Designing an antibody Fv against bacterial peptide deformylase

The surface this antibody covers on peptide deformylase consists of a proline-rich loop and the helices and strand around it, with acidic side chains scattered among hydrophobic ones. All structures and outcomes described here are computed, and none comes from an experiment.

Target sequence: MLLQVAQLGHPILRQKAESVKDINDPKVQELIDNLIATVMDVDGVGIAAPQVYQPWRLFILASHPNPRYPNAPEMEPTAIINPKIISTSPELIKDWEGCLSIPGIRSKVLRHKAITVTFFNRDGKRERKKFEDFIARIFQHEYDHLEGIVFLDKLVDMSETITEKEYQKLMKKEKEEKEKKVNSKKPAKQKTKSKNLKKQISAKA

Starting design: VH: EVQLVESGGNLVQPGGSLRLSCEVSGFTYKYYRDSWVRQAPGQGLEWLSIIYNRDFPAYAESVKDRFTISRPDSKNTLYLQMNSLRAEDTGTYFCARRQFSPREVMDVWGQGTTVTVSS VL: DIQMTQSPSSLSASVGDRVTITCQASQDINDLLNWYQQKPGKAPKLLIYGASNLATGVSSKFSGSGSGTHFTLTISSLQPEDIATYYCQQYYTSPYSFGGGTKVEIK

Predicted structure:
């Protein structure tokens, strides 16, 4: 079942989420299924329970290539329950983020390149994992939702904020320039108007 | 339950073209990706191409400008259009579907269709 | 492009032996690695995804481990039906390359 996504301004997005007490509760399991369906339907790469009006410490990682995230690595949609960030890398990466709850804009956020985390999976088993790069970015973005934090709270520079339409133009132009470079013995690339094309993928909640 | 059947493999001369088809039957979860993988006689597996939902393809460098993966939205048929065929394209071509269901990973392969490129 | 190196390229073992196959990635791929089994004349079959997760319907005699750049597939007790070639494949980034394969035979 597809769920309605709360937008910025709704109080639920600023509430600290509560721990899931019984992972085997049919309501929790149904929410997981519905969150996975919802994030995949809107070409998202992650979604947190507070974004669908449920103040639980639960989110989905669902990185995969799609028009909104053309360079996202593929992973199995994964439920992350009662997560803790154990450690973070000293290295930070600046890259684009967007949010299902903040439609129409993207901006740049610094995130740790790598994180080590613990969480419970949907079967109730405790897991310890290291995540890196884009998937680590998604995790940190969704973790912030459990704390009532949105990516706009963590912008590097507000002047780097652009509309989704302009972001998609940048991604299309980068793809076309890459294809021309591969298909041409003599590069015909045009860099005059597109001076800071990014290859890295923005995270999405 | 889900089954994939390839067809269209044939003998063709270098420089020729073929279109391979992969028919998908059975229940399919709404989110999936489809792939083409080939295997030369006596050799290992070689990934060729993939297509995600929203008609979003990628290709191996060896075939990028010669092969095109496609999947009409209203059909359970995956295609691989192969142009400018070379002797090194000889092999068995498999299609595969991986589904992103909420509770299980399903990765289903066809049995393959044979392409021979020789003069 | 990410290179996947499998070792050994072939091995022979006795029925009941524990068999370990390795796969090395040329860069960090997190845990985004599949293991496939291919019997002669047949299509590949997924055994393991995400480096360590058993695919539906696959015997628990198969197990996978590893992350980053080094991965292993273990067959706990080799049986005649396990004679096959085994492939790793990374799915971290396109092109989604396979390893060269490991042919497993019974002595």
């Amino acid at each position: 079942m597809l769920l309605q996504v709360a937008q910025l301004g709704h109080p639920i997005l600023r509430q600290k989420a509560e721990s899931v007490k019984d992972i085997n509760d049919p309501k929790v399991q149904e929410l997981i299924d519905n969150l996975i369906a919802t994030v995949m339907d809107v070409d998202g790469v992650g979604i947190a329970a507070p974004q669908v009006y449920q103040p639980w410490r639960l989110f989905i990682l669902a990185s995969h290539p799609n028009p909104r995230y053309p360079n996202a690595p593929e992973m199995e949609p994964t439920a992350i329950i009662n997560p803790k960030i154990i450690s973070t890398s000293p290295e930070l990466i600046k890259d684009w983020e967007g949010c299902l709850s903040i439609p129409g804009i993207r901006s740049k956020v610094l995130r740790h390149k790598a994180i080590t985390v613990t969480f419970f999976n949907r079967d109730g088993k405790r897991e310890r994992k290291k995540f890196e790069d884009f998937i680590a970015r998604i995790f940190q973005h969704e973790y912030d939702h459990l704390e009532g934090i949105v990516f706009l709270d963590k912008l590097v520079d507000m002047s780097e904020t652009i509309t989704e339409k302009e972001y998609q133009k940048l991604m299309k132009k980068e793809k076309e320039e890459k294809e021309k470079k591969v298909n041409s013995k003599k590069p015909a690339k045009q860099k005059t108007k597109s001076k800071n094309l990014k290859k890295q993928i923005s995270a999405k909640a | 339950e889900v089954q994939l059947v390839e067809s269209g493999g044939n003998l063709v001369q270098p420089g020729g073209s073929l279109r391979l088809s992969c028919e998908v039957s059975g229940f399919t979860y709404k989110y999936y990706r489809d792939s083409w993988v080939r295997q030369a006689p006596g050799q290992g597996l070689e990934w060729l191409s993939i297509i995600y939902n929203r008609d979003f393809p990628a290709y191996a460098e060896s075939v990028k400008d010669r092969f095109t993966i496609s999947r009409p939205d209203s059909k359970n048929t995956l295609y691989l259009q192969m142009n400018s065929l070379r002797a090194e394209d000889t092999g068995t071509y498999f299609c595969a579907r991986r589904q992103f269901s909420p509770r299980e990973v399903m990765d289903v392969w066809g049995q393959g269709t044979t392409v021979t490129v020789s003069s | 492009d990410i290179q996947m190196t499998q070792s050994p390229s072939s091995l022979s073992a006795s029925v009941g032996d524990r068999v370990t196959i390795t796969c090395q990635a040329s860069q960090d791929i997190n845990d985004l690695l599949n293991w496939y089994q291919q019997k002669p004349g047949k299509a590949p079959k997924l055994l393991i995804y995400g480096a360590s997760n058993l695919a539906t319907g696959v015997s628990s005699k198969f197990s996978g481990s590893g992350s980053g750049t080094h991965f292993t597939l273990t067959i706990s007790s080799l049986q005649p039906e396990d004679i096959a070639t085994y492939y790793c494949q990374q799915y971290y980034t396109s092109p989604y390359s396979f390893g060269g394969g490991t042919k497993v035979e019974i002595k």

Binder residues are marked VH or VL, and unmarked residues belong to the target. Numbering runs sequentially along each chain, not by an antibody scheme. Each step is compared with the parent sequence, the best design up to that point.

1. What does VH Y52H/P102F do? Result: Predicted binding is essentially unchanged, so the parent sequence stays. VH His52 still touches Pro65 and hydrogen-bonds to Glu74, though it no longer packs against the latter. In CDR-H3, VH Phe102 covers Asp33 and Ile36 just as proline did. It also keeps the hydrogen bond to Arg122, which comes from the backbone and needs no particular side chain.

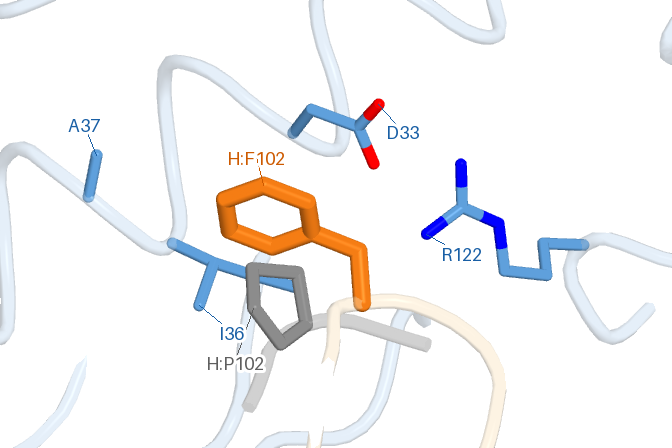
VH P102F beside Asp33, Ile36 and Arg122, with the old side chain gray, the new one orange and target residues blue. These views use one predicted model apiece and draw its polar contacts as dashes; the description keeps to bonds found in a majority of the models.

2. What happens with VL Y91R/S94R in CDR-L3? Result: The pair is predicted to boost binding and is carried forward. VL Tyr91 lay against Glu74 and Glu76, whereas arginine concentrates on Glu74, with a salt bridge and a backbone-to-backbone hydrogen bond. VL Ser94 had no steady contact, but arginine reaches Asn71 and the backbone of Pro70. Long hydrogen-bond donors seem to suit this acidic loop, though either mutation could be responsible.

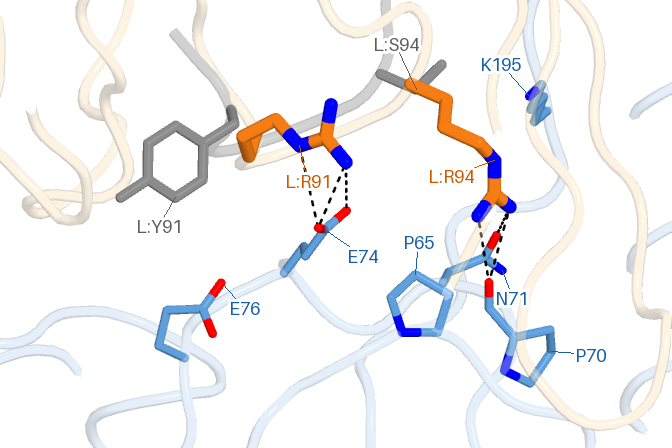
VL Y91R/S94R with Pro70, Asn71, Glu74 and Glu76.

3. How does VL G50Y/Y96F fare? Result: The design is far less likely to bind, by the model. VL Tyr50 adds contacts with Met75 and Glu76 that glycine lacked, while position 96 remains marginal. Elsewhere, VH Tyr31 loses its hydrogen bond to Asp41 and VH Arg54 its salt bridge to Asp43. The added bulk may disturb how the heavy chain sits.

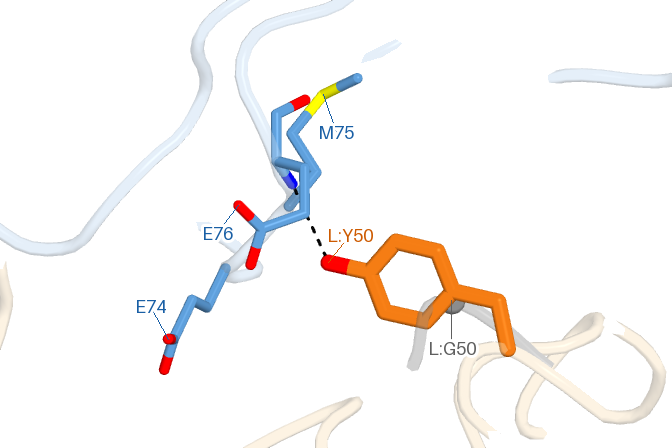
VL G50Y with Glu74, Met75 and Glu76.

4. What is the effect of VH R33Y with VL D31E? Result: The design is level with the parent sequence by the score and is not kept. VH Tyr33 exchanges arginine's salt bridge to Glu74 for packing on His64 and Glu74. VL Glu31 preserves aspartate's salt bridge to Lys129, as expected of a conservative swap.

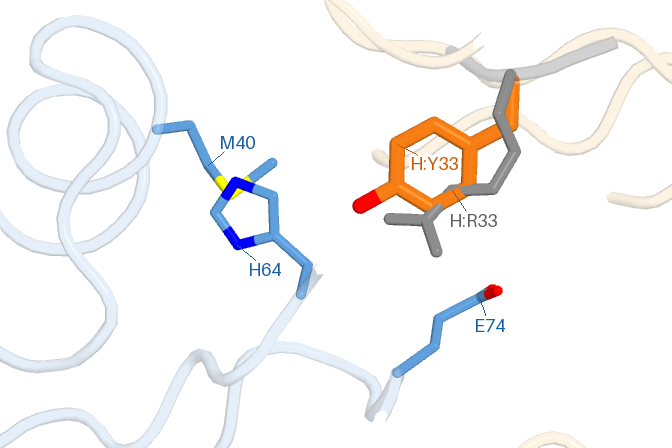
VH R33Y with Met40, His64 and Glu74.

5. What follows from VH Y31L/R103A? Result: Predicted binding is sharply reduced. VH Leu31 still meets Met40 but lacks the hydroxyl with which tyrosine bonded to Asp41. VH Ala103 cannot replace arginine's salt bridge to Asp33. The antibody shifts and VH Lys30 also loses Asp41, suggesting that these polar links help position it on the helix.

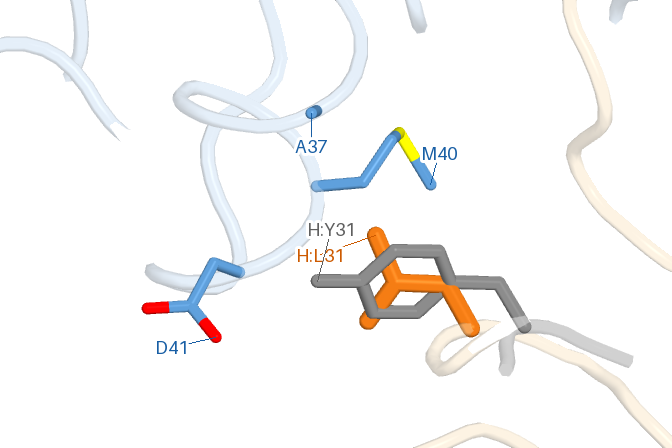
VH Y31L with Ala37, Met40 and Asp41.

6. What about VH N53P with VL D31Y? Result: This design is superior by the score and becomes the parent sequence. VL position 31 gives up its salt bridge to Lys129; the tyrosine instead lies against that lysine and hydrogen-bonds to the Lys130 backbone. Neighboring VL Asn30 gains contact with Ile135. VH Asn53 only grazed Mer40 and proline makes no steady contact, so any contribution there is probably indirect, perhaps through a stiffer CDR-H2.

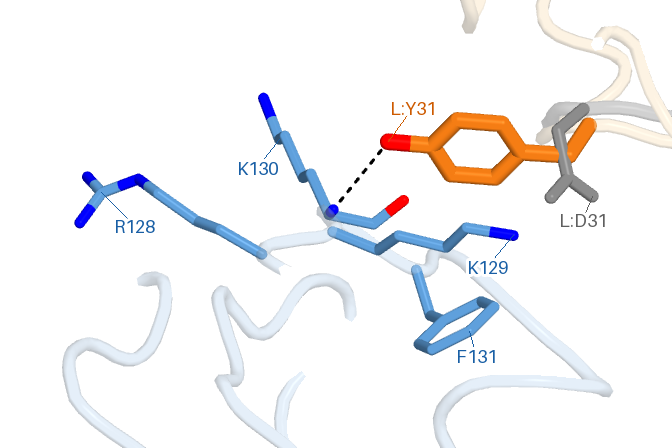
VL D31Y with Arg128, Lys129, Lys130 and Phe131.

7. How does the design respond to VH F100Y with VL L32I? Result: Predicted binding is improved, and both mutations are kept. VH Phe100 rested on Glu76 and Pro77. Tyrosine retains these, extends over Glu74 and Met75, and hydrogen-bonds to Glu74. VL Ile32 touches the same residues as leucine did (Pro73, Glu74, Met75 and Ile135), so tyrosine is the likelier, though unproven, source of the gain.

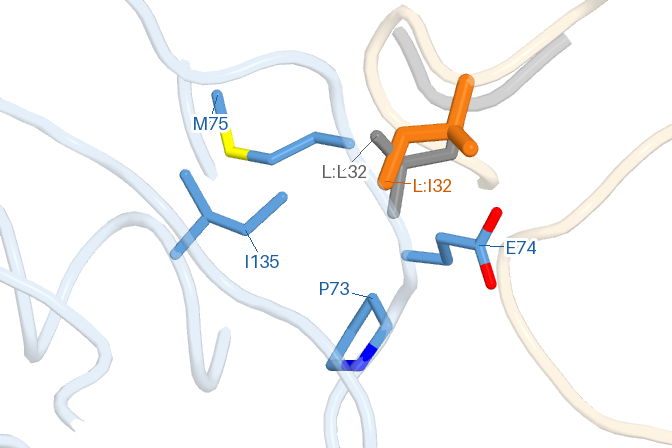
VL L32I with Pro73, Glu74, Met75 and Ile135.

8. What does VH Y52I/F56W do in CDR-H2? Result: The pair is predicted to diminish binding. VH Ile52 only brushes Pro65, on which tyrosine rested. VH Trp56 keeps Pro70 but loses phenylalanine's contacts with Pro65 and Asn66. Aromatic rings pack well against prolines, but here a larger ring covers less of the loop.

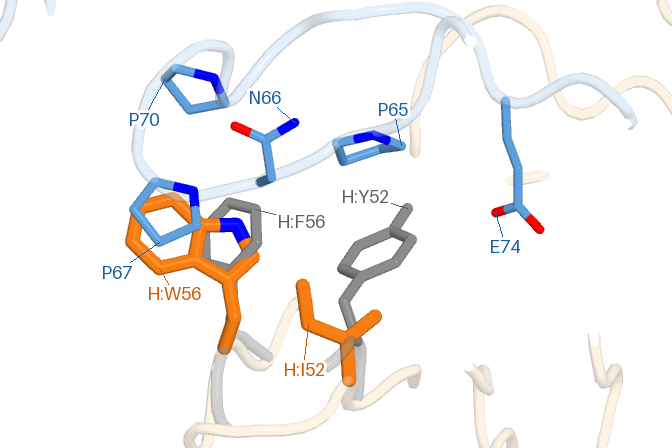
VH Y52I/F56W with Pro65, Asn66, Pro67 and Pro70.

9. What happens with VH Y100I and VL R91Q? Result: The model makes this design less likely to bind. VH Ile100 touches Met40 and Pro77 but leaves Glu74, Met75 and Glu76. VL Gln91 keeps the backbone hydrogen bond to Glu74 but, being neutral, forms no salt bridge. Both mutations take a polar partner from Glu74, a plausible cause.

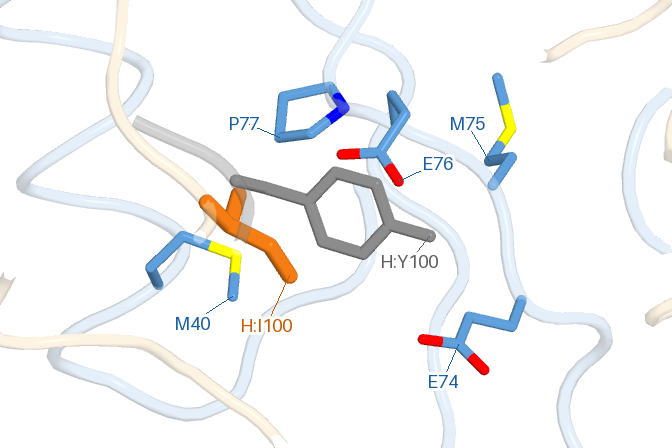
VH Y100I with Met40, Glu74, Met75, Glu76 and Pro77.

10. How does VL N30L/Y31D fare in CDR-L1? Result: It is far inferior by the score. VL Leu30 loses asparagine's hydrogen bond to the Glu132 backbone and its close fit against Glu132 and Ile135. VL Asp31 restores the Lys129 salt bridge at the expense of tyrosine's packing and its bond to the Lys130 backbone. This strand appears to reward backbone hydrogen bonds and close packing more than charge pairing.

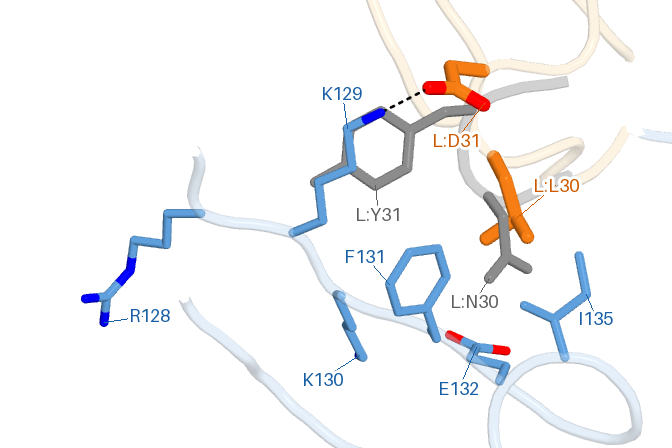
VL N30L/Y31D with Lys129, Lys130, Phe131, Glu132 and Ile135.

11. What comes of VH Y52V/R54H? Result: These mutations are predicted to diminish binding greatly. VH Val52 loses tyrosine's contact with Pro65. VH His54, shorter than arginine and mostly uncharged, gives up the Asp43 salt bridge, the bond to the Asp41 backbone and the packing on Pro67. VL Arg94 also loses its hydrogen bonds, so the disturbance spreads to the other chain.

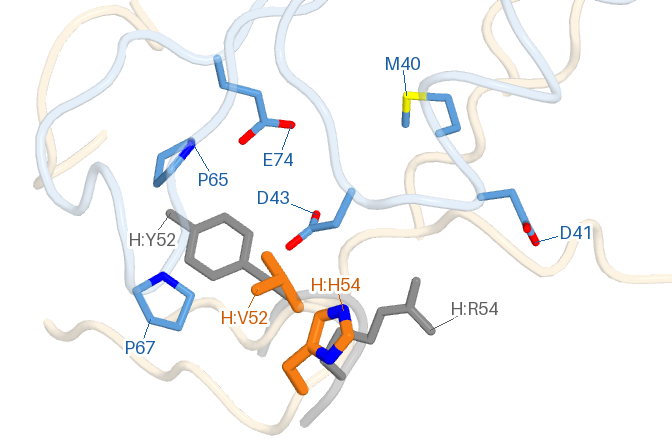
VH Y52V/R54H with Asp41, Asp43, Pro65 and Pro67.

12. What is the effect of VH R103Y with VL Y31W? Result: Predicted binding is reduced. VH Tyr103 touches Asp33 but cannot form arginine's salt bridge. VL Trp31 adds Met75 and Ile135 to its contacts while losing the hydrogen bond to the Lys130 backbone. Broader hydrophobic contact apparently does not make up for the lost polar links.

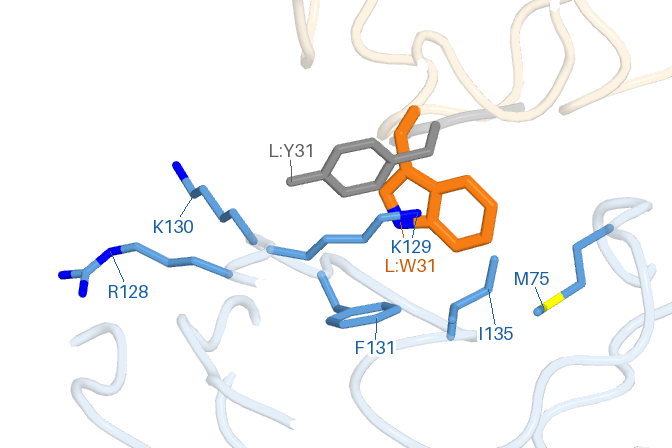
VL Y31W with Met75, Lys129, Lys130, Phe131 and Ile135.

13. What about VH R33N with VL R94M? Result: The design is inferior by the score. VH Asn33 holds Glu74 by a hydrogen bond in place of a salt bridge and packing. VL Met94 settles on Pro65 and cannot donate arginine's hydrogen bonds to Pro70 and Asn71. Since step 4 tolerated losing VH Arg33, position 94 may matter more, although tyrosine there kept packing that asparagine lacks.

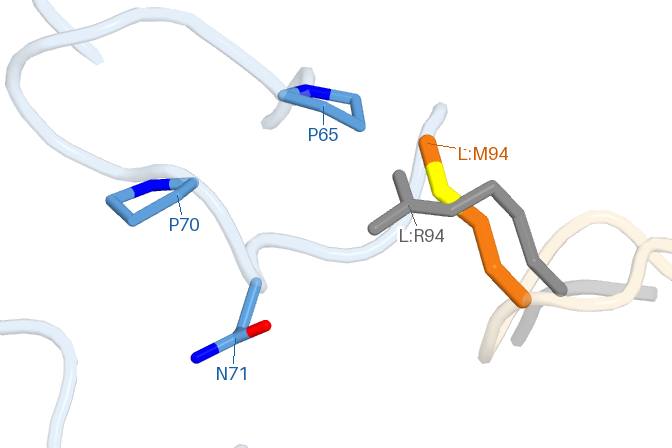
VL R94M with Pro65, Pro70 and Asn71.

14. How does the design respond to VH R33Y/F56L? Result: Predicted binding is about the same, and the parent sequence stays. VH Tyr33 again replaces the salt bridge with packing on His64 and Glu74. VH Leu56 keeps Asn66 but loses Pro65 and Pro70. Either phenylalanine's proline contacts are dispensable or the tyrosine compensates.

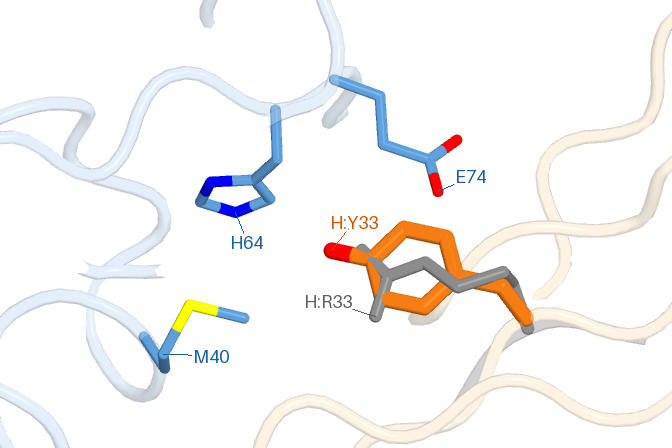
VH R33Y with Met40, His64 and Glu74.

15. What follows from VH R103N with VL N30R? Result: By the model, the design is much less likely to bind. VH Asn103 loses the salt bridge and hardly reaches Asp33. VL Arg30 forms salt bridges with Glu132 and Asp133 but drops asparagine's backbone hydrogen bond. The antibody shifts, and VL Tyr31 loses Lys129 and Lys130, so the new charge pairs may come at the cost of overall fit.

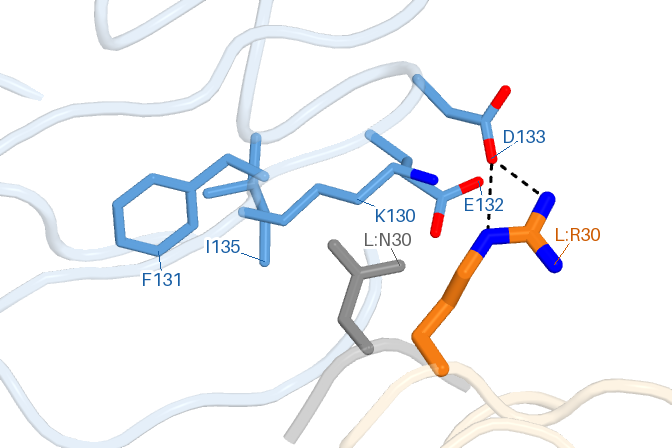
VL N30R with Lys130, Glu132, Asp133 and Ile135.

16. What does VH Y29K/Y100N do? Result: It is predicted to diminish binding. VH Tyr29 only skimmed Ala37, and lysine finds no steady partner. VH Asn100 loses tyrosine's hydrogen bond to Glu74 and most of its packing. Together with step 9, this suggests that the site needs a ring's reach, which neither a smaller polar nor an aliphatic side chain supplies.

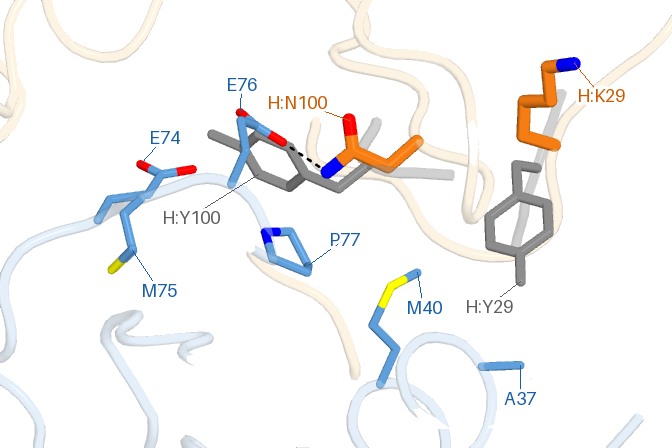
VH Y29K/Y100N with Ala37, Glu74, Met75, Glu76 and Pro77.

17. What happens with VH R98N/R103W? Result: Predicted binding is greatly reduced. The model cannot place this antibody with confidence, so its contacts are unknown. In the parent sequence, VH Arg98 only grazes Glu74, while VH Arg103 pairs with Asp33. Removing both positive charges may weaken attraction to this acidic surface.

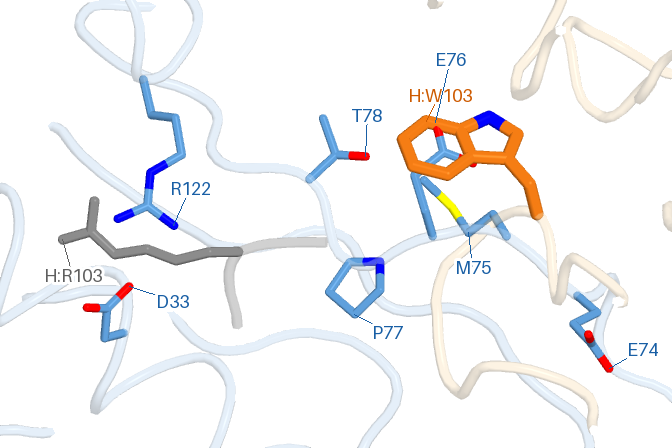
VH R103W, with the variant laid onto the earlier design's pose, near Asp33 and Arg122.

The best design overall comes from step 7 and carries VH N53P/F100Y and VL D31Y/L32I/Y91R/S94R. It is far superior to the starting design by the score, and its interface is modelled with confidence.

Final design: VH: EVQLVESGGNLVQPGGSLRLSCEVSGFTYKYYRDSWVRQAPGQGLEWLSIIYPRDFPAYAESVKDRFTISRPDSKNTLYLQMNSLRAEDTGTYFCARRQYSPREVMDVWGQGTTVTVSS VL: DIQMTQSPSSLSASVGDRVTITCQASQDINYILNWYQQKPGKAPKLLIYGASNLATGVSSKFSGSGSGTHFTLTISSLQPEDIATYYCQQRYTRPYSFGGGTKVEIK

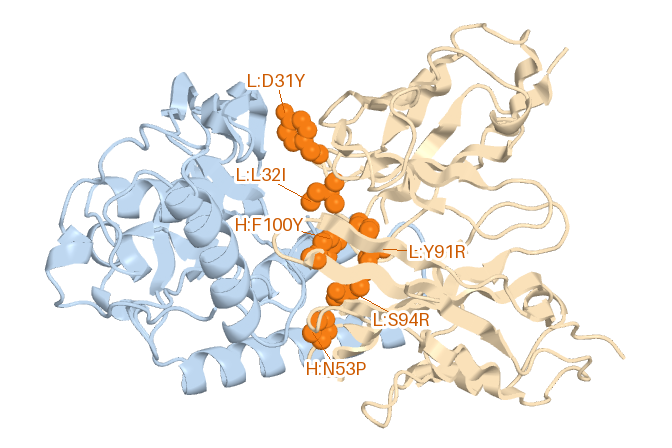
The final complex, with the target pale blue, the binder pale orange and side chains that differ from the start as orange spheres.

What does this target want from a binder? Mutations came in pairs, so individual preferences are inferences. The predictions favor surrounding Glu74 with a hydroxyl-bearing ring at VH 100 and arginine at VL 91, while arginine at VL 94 bonds to Pro70 and Asn71. Along the strand, they favor VL Asn30 and VL Tyr31, which bond to the target's backbone, beside a branched hydrophobic residue at VL 32. Toward the helix, they favor VH Arg103 for Asp33, VH Tyr31 for Met40 and Asp41, and VH Arg54 for Asp43. A ring at VH 52 suits Pro65.

There is some latitude for tyrosine at VH 33, leucine at VH 56 and phenylalanine at VH 102. The predictions argue against replacing VH Arg103, despite its closeness to the like-charged Arg122, against aliphatic residues at VH 52, and probably against bulk at VL 50. They also discourage trading hydrogen bonds to the target's backbone for extra salt bridges or larger rings.